Antibody Fv mutants against a Pseudomonas FtsK gamma domain

The site on this Pseudomonas FtsK gamma domain-containing protein poses a mixed chemical problem: arginines sit among small nonpolar residues, an aromatic ring and exposed backbone. A binder has to accommodate charge while fitting closely against helices and loops. All structures, and all gains, losses and ties, are computed estimates rather than measurements.

Target: MNPESVTHWMPRPADPAKQDPVDPLYREAVAAVVQTQRASVAFLQRFLGIGYNRAARIIEAMERDRIVSGMNRDGARAVLMLEVPHA

Starting Fv: VH: EVQLVESGPALVKPTQTLTLTCSFSGFSLSTSGIEISWIRQPPGKALEWLALILVSTDLEYITYSSSLKTRLTISKDTSKSQVVLTMTNMDPVDTATYYCARVIELQNSDVTFVDLWGRGTLVTVSS VL: QPVLTQPPSASGTPGQRVTISCSGSSSNFGDLYISWYQQVPGTAPKLLIYGNNKRPSGVPDRFSGSKSATSASLAISGLQSEDEADYYCAAVENYPRFPVVFGGGTKLTVL

Backbone model:
Amino acid sequence: MNPESVTHWMPRPADPAKQDPVDPLYREAVAAVVQTQRASVAFLQRFLGIGYNRAARIIEAMERDRIVSGMNRDGARAVLMLEVPHA
Amino acid sequence: EVQLVESGPALVKPTQTLTLTCSFSGFSLSTSGIEISWIRQPPGKALEWLALILVSTDLEYITYSSSLKTRLTISKDTSKSQVVLTMTNMDPVDTATYYCARVIELQNSDVTFVDLWGRGTLVTVSS
Amino acid sequence: QPVLTQPPSASGTPGQRVTISCSGSSSNFGDLYISWYQQVPGTAPKLLIYGNNKRPSGVPDRFSGSKSATSASLAISGLQSEDEADYYCAAVENYPRFPVVFGGGTKLTVL
């Protein structure tokens, strides 16, 4: 995993003065989601070793950043980014 | 034609190291993250999970049964479509059918399950 | 840690409906997704139910699953002699580490 190759294309907050701090695991989570094409809270919990609420907040941030879609009726999300750009 | 095929010795002696290979075919590694698991079943007894490894990407993700963690090593060779399990210090109580199995996630949801099993290979540990 | 408990045996006569239970001892059971496997003696397990109540292609609709906060059930309606097998429930635990957990199995006898 190469988190630094991911970070140069990550969305920036629209208004830094009003943004909550980005979760320290966010970039690693994005890399994992994009590389596996798995956009589930369960996967992030297992891969990152974190609790449900933290994983849910991370994937909701990905939805805001348009890395994943909103949930459909079955609770599933599409991964909207096909590949992680390399540095 | 999706297949999982276990190979390895049918008989090992106590204290020897068991090496099992799972050869998988018929599914693309570029699809949603696929994991391969090893599961065993002693004769007449219940299924027991051993280890799990992510195989669909270059990411490293491995988990082991906590009770057997010190005896197990799992690895992958995605170029050969193989997963290898090594179990050290075999004992007669480890006599079991060993299965290779695929674990998948339903459509990027939280639903994760074993969807496909190999036929299994019986490993007998002599006395 | 998490334990999935099944009765060791169940029985029924052809044409009847039989249920097999699977209960969890942990408070997180309600968050689990339960799958069910049929194992005919001498063969590998076969998937019957995933996601608590979903049936894969090729599994007859007389097999059904349900789940509550504390237990799951596999129901077999119109019982047939070929349904005589061992049945296992299973789950993949999400946090903090994720083993695949199996129930102890239920031997179903068709009388």

Numbering is sequential along each chain. Binder residues are marked VH or VL, and unmarked residues belong to the target. The starting Fv is the first lead.

The first mutant is VH p.Glu60Ile, in CDR-H2, where the glutamate only grazes target Phe47. The mutation has a neutral predicted influence on binding and is not kept. Isoleucine is just as peripheral, which may be why the charge matters little. VL Tyr95 loses its packing on Gly51.

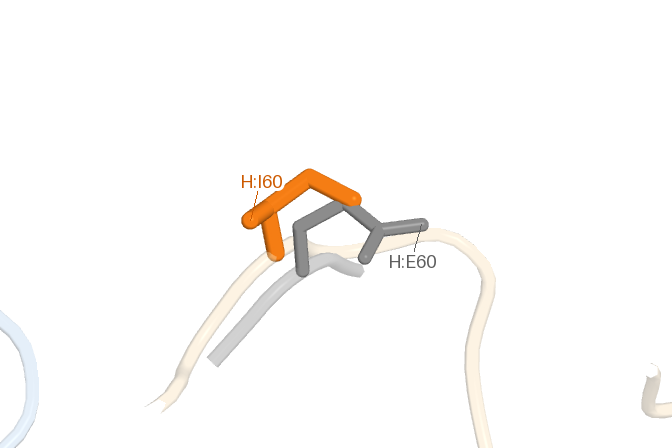
VH p.Glu60Ile, with no target residue near enough to draw; close-ups show old side chains gray, new ones orange and target residues blue. In every panel, a dashed line is a polar contact in that particular model; some don't hold up in repeat predictions, and the text doesn't count them.

VH p.Ser109Thr changes a CDR-H3 serine that brushes Ser40 and Ala76. Predicted binding is on par with that of the current lead, which stays. Threonine's extra methyl group allows packing on Ala76, apparently too small a gain to register.

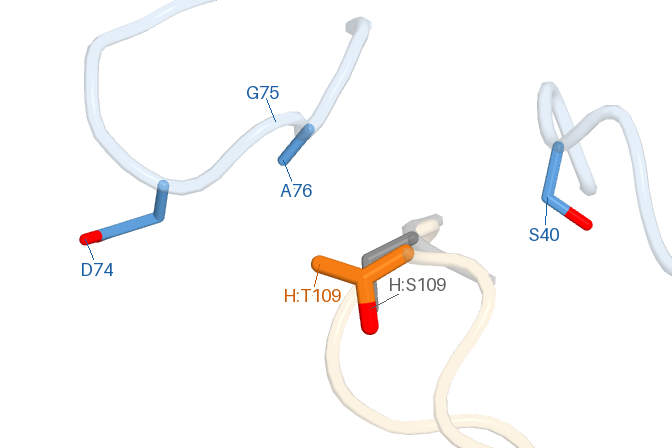
VH p.Ser109Thr beside target Ser40, Gly75 and Ala76.

VL p.Pro99Ala replaces a CDR-L3 proline with no steady target contact. Grafting it onto the current lead greatly improves the modelled grip, and the mutant becomes the lead. Alanine makes no steady contact either, so contacts do not explain the gain. Removing the proline ring may let the loop settle more favorably.

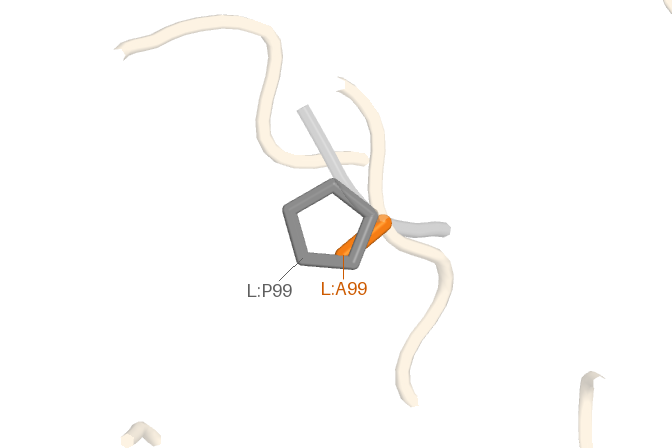
VL p.Pro99Ala, with no target residue near enough to draw.

VL p.Asn94Val alters a CDR-L3 asparagine that packs on Ala42 and hydrogen-bonds to Arg46. Its predicted influence on binding is neutral, and it is set aside. Valine packs on both residues and makes a backbone-to-backbone hydrogen bond with Arg46, plausibly an even trade for the amide.

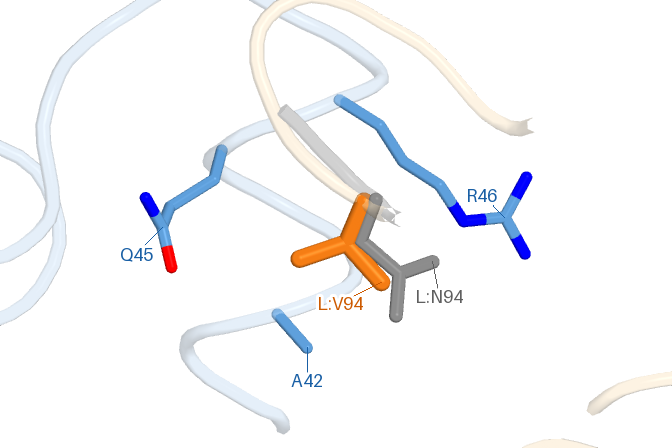
VL p.Asn94Val beside target Ala42, Gln45 and Arg46.

In VH p.Ser109Glu + VL p.Arg97Lys + VL p.Phe98Leu, the original serine grazes Ser40, the arginine grazes Arg46, and the phenylalanine packs on Arg46. Predicted binding is weaker than that of the current lead, which stands. The glutamate finds no steady partner, while lysine and leucine keep their predecessors' contacts. VH Glu105 gains a salt bridge to Arg46 but stops packing on Arg38, and VH Asn108 loses its bond to the Arg77 backbone. No single mutation can be blamed.

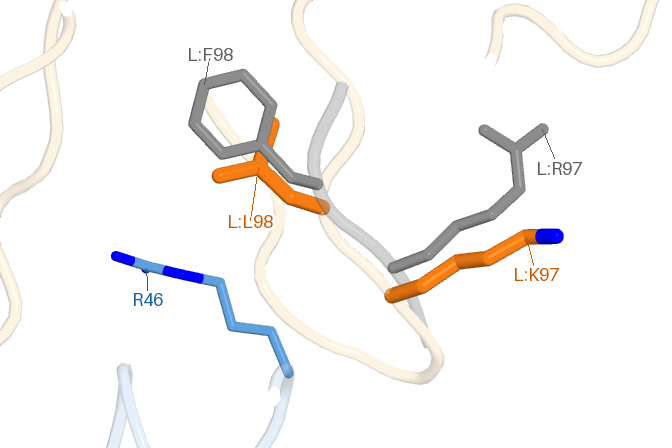
VL p.Arg97Lys and VL p.Phe98Leu beside target Arg46.

VH p.Tyr61Ala removes a CDR-H2 ring that packs on Arg46 and Phe47. It greatly loosens the modelled grip and is dropped. Alanine reaches neither residue. An aromatic ring can lie against both an arginine and another ring, and losing that cover probably accounts for the cost.

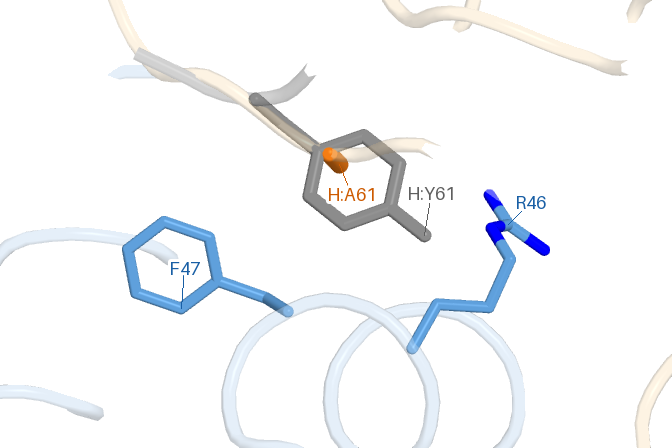
VH p.Tyr61Ala beside target Arg46 and Phe47.

VH p.Thr57Glu + VH p.Asp110Thr changes a threonine packed on Gln35 and Thr36, and an aspartate that packs on Ala42 and hydrogen-bonds to its backbone. The pair is predicted to disfavor binding and is not kept. The glutamate has no steady contact, and the new threonine merely skims Ala42. A carboxylate suits exposed backbone NH groups near the start of a helix, so the aspartate may be the greater loss, though the mutations are not separated.

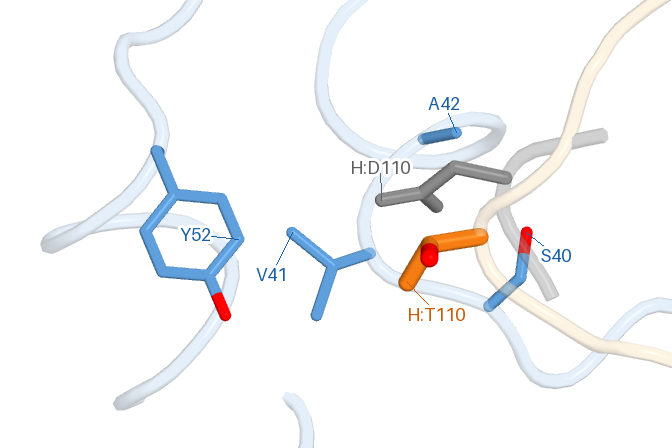
VH p.Asp110Thr beside target Ser40, Val41 and Ala42.

VH p.Ser56Asn + VH p.Thr112Asp replaces a CDR-H2 serine without steady contact and a CDR-H3 threonine at the fringe of Arg46. Predicted binding is stronger than that of the current lead, and both mutations carry forward. The aspartate forms salt bridges with Arg38 and Arg46, while the asparagine stays clear of the target and VH Thr57 stops packing on Thr36. Charge pairing is the likeliest reason, although neither mutation is tested alone.

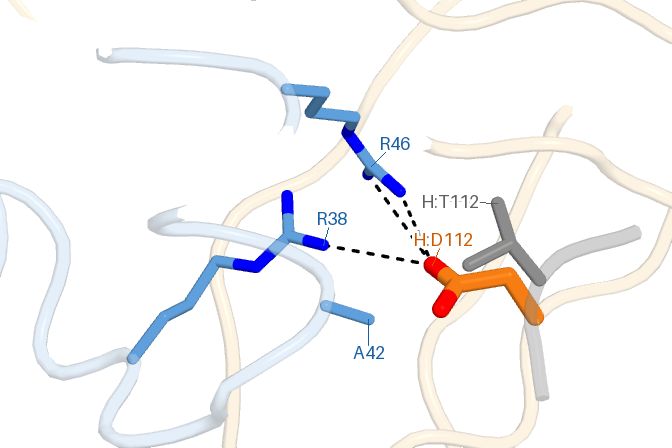
VH p.Thr112Asp beside target Arg38, Ala42 and Arg46.

VL p.Asn94Val returns on this lead, where the asparagine packs on Ala42 and Arg46 and hydrogen-bonds to the latter, including backbone to backbone. The modelled grip is essentially unchanged, and the lead stays. Valine retains only the Ala42 packing, while VH Asn108 gains packing on Ala39. The asparagine's Arg46 contacts seem dispensable.

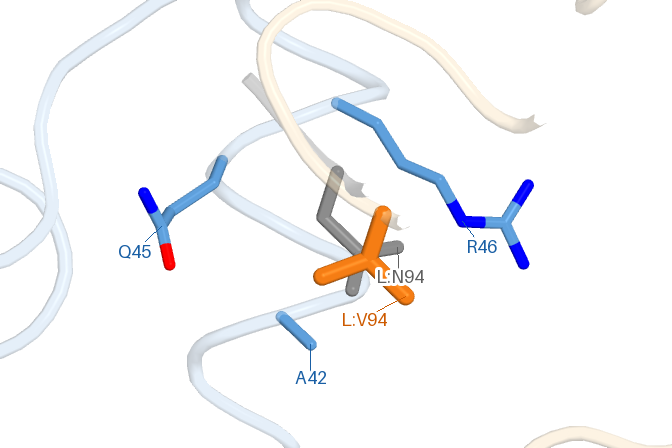
VL p.Asn94Val with target Ala42, Gln45 and Arg46.

VH p.Asp112Gln + VL p.Phe98Thr replaces the aspartate bridging Arg38 and Arg46 and the ring packed on Arg46. The pair is predicted to strongly disfavor binding and is dropped. Both new residues hydrogen-bond to Arg46, and threonine also packs on it, but this VH position loses its salt bridges. Neutral polar groups appear to be poor substitutes for charge and aromatic surface, though each mutation's share is unknown.

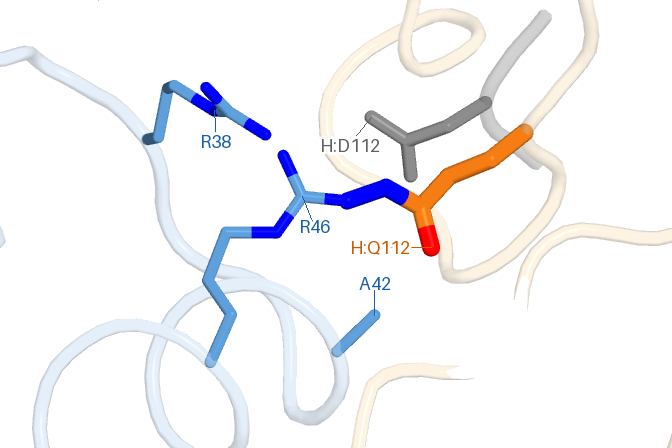
VH p.Asp112Gln beside target Arg38, Ala42 and Arg46.

In VH p.Asp58Asn + VH p.Leu106Glu + VL p.Asn94Val, the aspartate grazes Gln35, the leucine has no steady contact, and the asparagine engages Ala42 and Arg46. Predicted binding matches that of the current lead, which remains. Valine packs only on Ala42, and VH Asn108 loses its Arg77 backbone bond. Both VH sites stay marginal, which may explain their tolerance of charge changes.

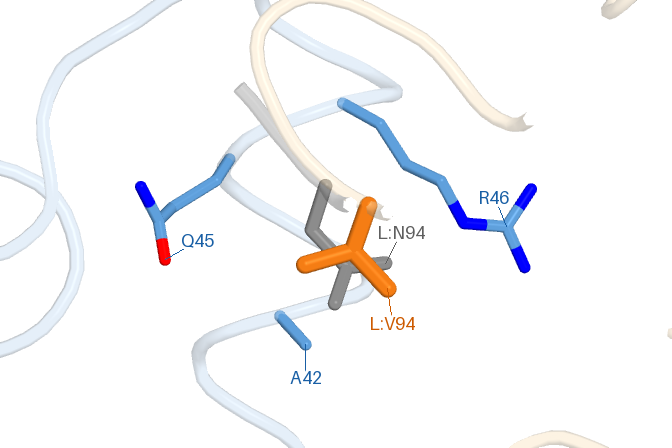
VL p.Asn94Val near target Ala42, Gln45 and Arg46.

VL p.Asn94Arg changes the same asparagine resting against Ala42 and Arg46. It greatly loosens the modelled grip and is not kept. Arginine packs only on Ala42, but valine does the same without penalty. The likelier cause is therefore bulk, or a positive charge next to Arg46.

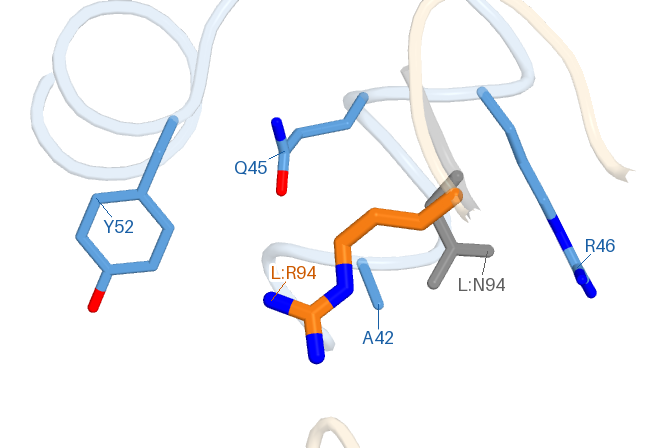
VL p.Asn94Arg beside target Ala42, Gln45, Arg46 and Tyr52.

VH p.Asp58Ser alters the CDR-H2 aspartate that brushes Gln35. Its predicted influence on binding is neutral, so the lead holds. Serine gains a hydrogen bond to Gln35, but at the interface edge such a bond may do little more than replace one to water.

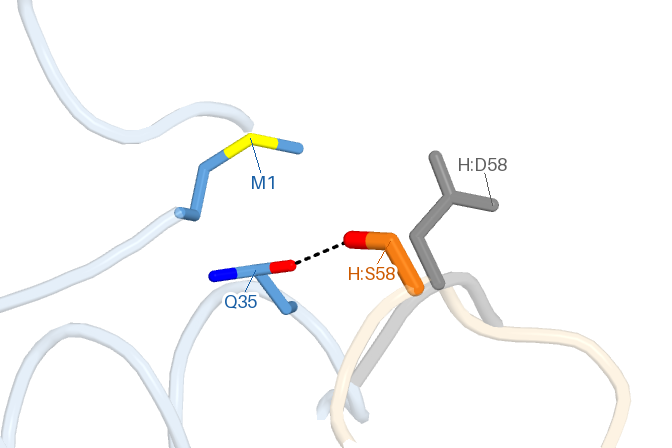
VH p.Asp58Ser beside target Met1 and Gln35.

VH p.Ser109Thr + VL p.Asn94Val + VL p.Val100Leu changes the serine grazing Ser40, the asparagine on Ala42 and Arg46, and a CDR-L3 valine without steady contact. Predicted binding is stronger than that of the current lead, and all three carry forward. Threonine packs on Ala76. The new valine packs on Ala42, Gln45 and Arg46, keeping the backbone bond to Arg46, and VH Asn108 gains packing and a backbone hydrogen bond at Ala39. Leucine has no steady target contact. Since the first two mutations are neutral singly in earlier mutants, the gain may come from leucine shaping the loop or from the combination.

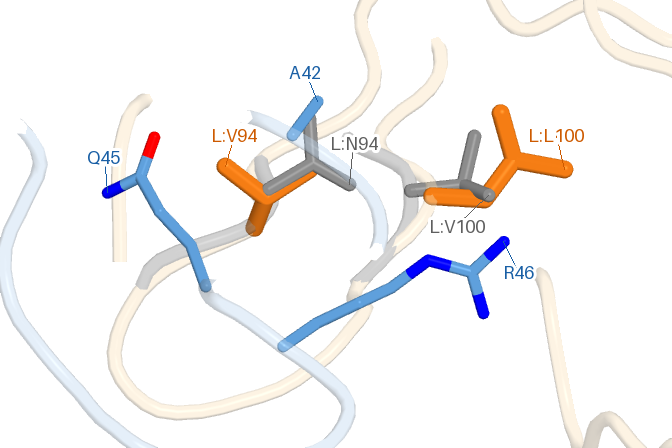
VL p.Asn94Val and VL p.Val100Leu with target Ala42, Gln45 and Arg46.

VH p.Ile34Met + VH p.Asp58Asn + VH p.Leu106Glu changes residues with no steady target contact in the current lead. The modelled grip stays about the same, and none is kept. The replacements also stay clear of the target, probably explaining the tie, although VH Asn108 loses its Ala39 backbone bond.

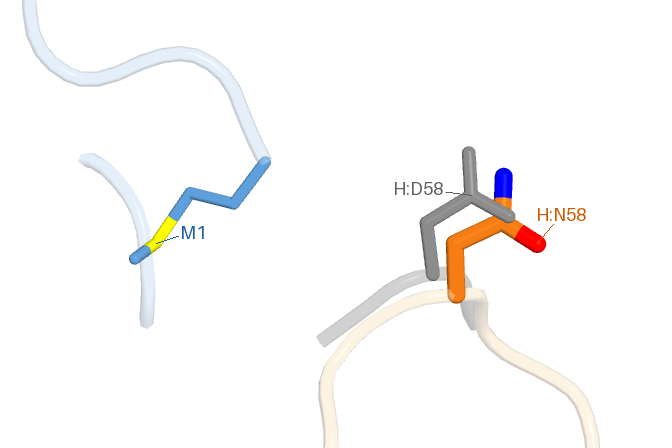
VH p.Asp58Asn beside target Met1.

VH p.Thr57Pro + VH p.Gln107Asn replaces a threonine skimming Gln35 and a glutamine skimming Ala76 and Arg77. The predicted influence on binding is neutral, and the lead stands. Proline makes no steady contact and asparagine only brushes Ala76. VH Asn56 gains a bond to the Gln35 backbone, while VH Leu59 leaves Ala32, and VH Tyr61 and VH Asn108 lose their bonds to the Arg46 and Ala39 backbones. These contacts seem able to shift at little net cost.

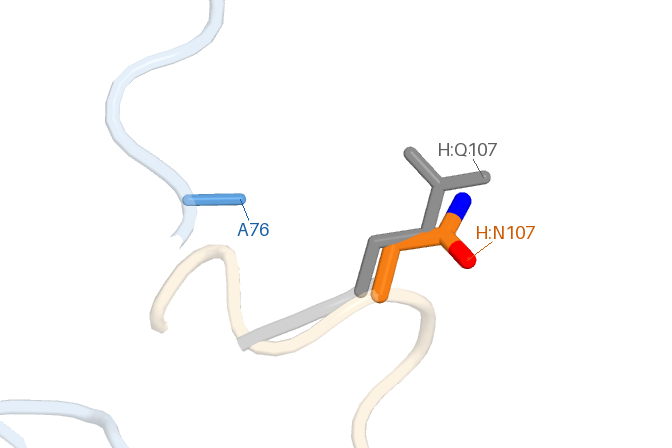
VH p.Gln107Asn beside target Ala76.

The best design is VH p.Ser56Asn + VH p.Ser109Thr + VH p.Thr112Asp + VL p.Asn94Val + VL p.Pro99Ala + VL p.Val100Leu. It is predicted to bind far better than the starting Fv, with a confidently modelled interface.

Final Fv: VH: EVQLVESGPALVKPTQTLTLTCSFSGFSLSTSGIEISWIRQPPGKALEWLALILVNTDLEYITYSSSLKTRLTISKDTSKSQVVLTMTNMDPVDTATYYCARVIELQNTDVDFVDLWGRGTLVTVSS VL: QPVLTQPPSASGTPGQRVTISCSGSSSNFGDLYISWYQQVPGTAPKLLIYGNNKRPSGVPDRFSGSKSATSASLAISGLQSEDEADYYCAAVEVYPRFALVFGGGTKLTVL

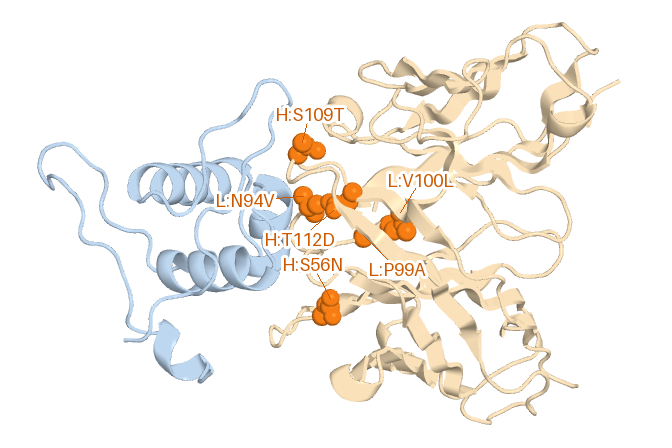
The final complex, with the target pale blue, the binder pale orange and side chains that differ from the start as orange spheres.

The predictions favor a binder built around target Arg38 and Arg46. Carboxylates at VH Glu35, VH Glu105 and VH Asp112 meet their charge, while aromatic rings at VH Tyr61 and VL Phe98 cover Arg46. Around this center, VH Leu59 supplies nonpolar packing on Ala32 and Phe47, VL Tyr95 lies along the Gly49 to Gly51 loop, and VH Asp110 and VH Asn108 offer short polar side chains to exposed backbone. Of these positions, only VH Tyr61 is tested alone.

The models also prefer alanine to proline at VL 99 and accept a compact asparagine or valine at VL 94. They argue against arginine at VL 94 and against truncating VH Tyr61, and, less directly, against replacing VH Asp110, VH Asp112 or VL Phe98. An added contact at the rim, by itself, brings little predicted benefit.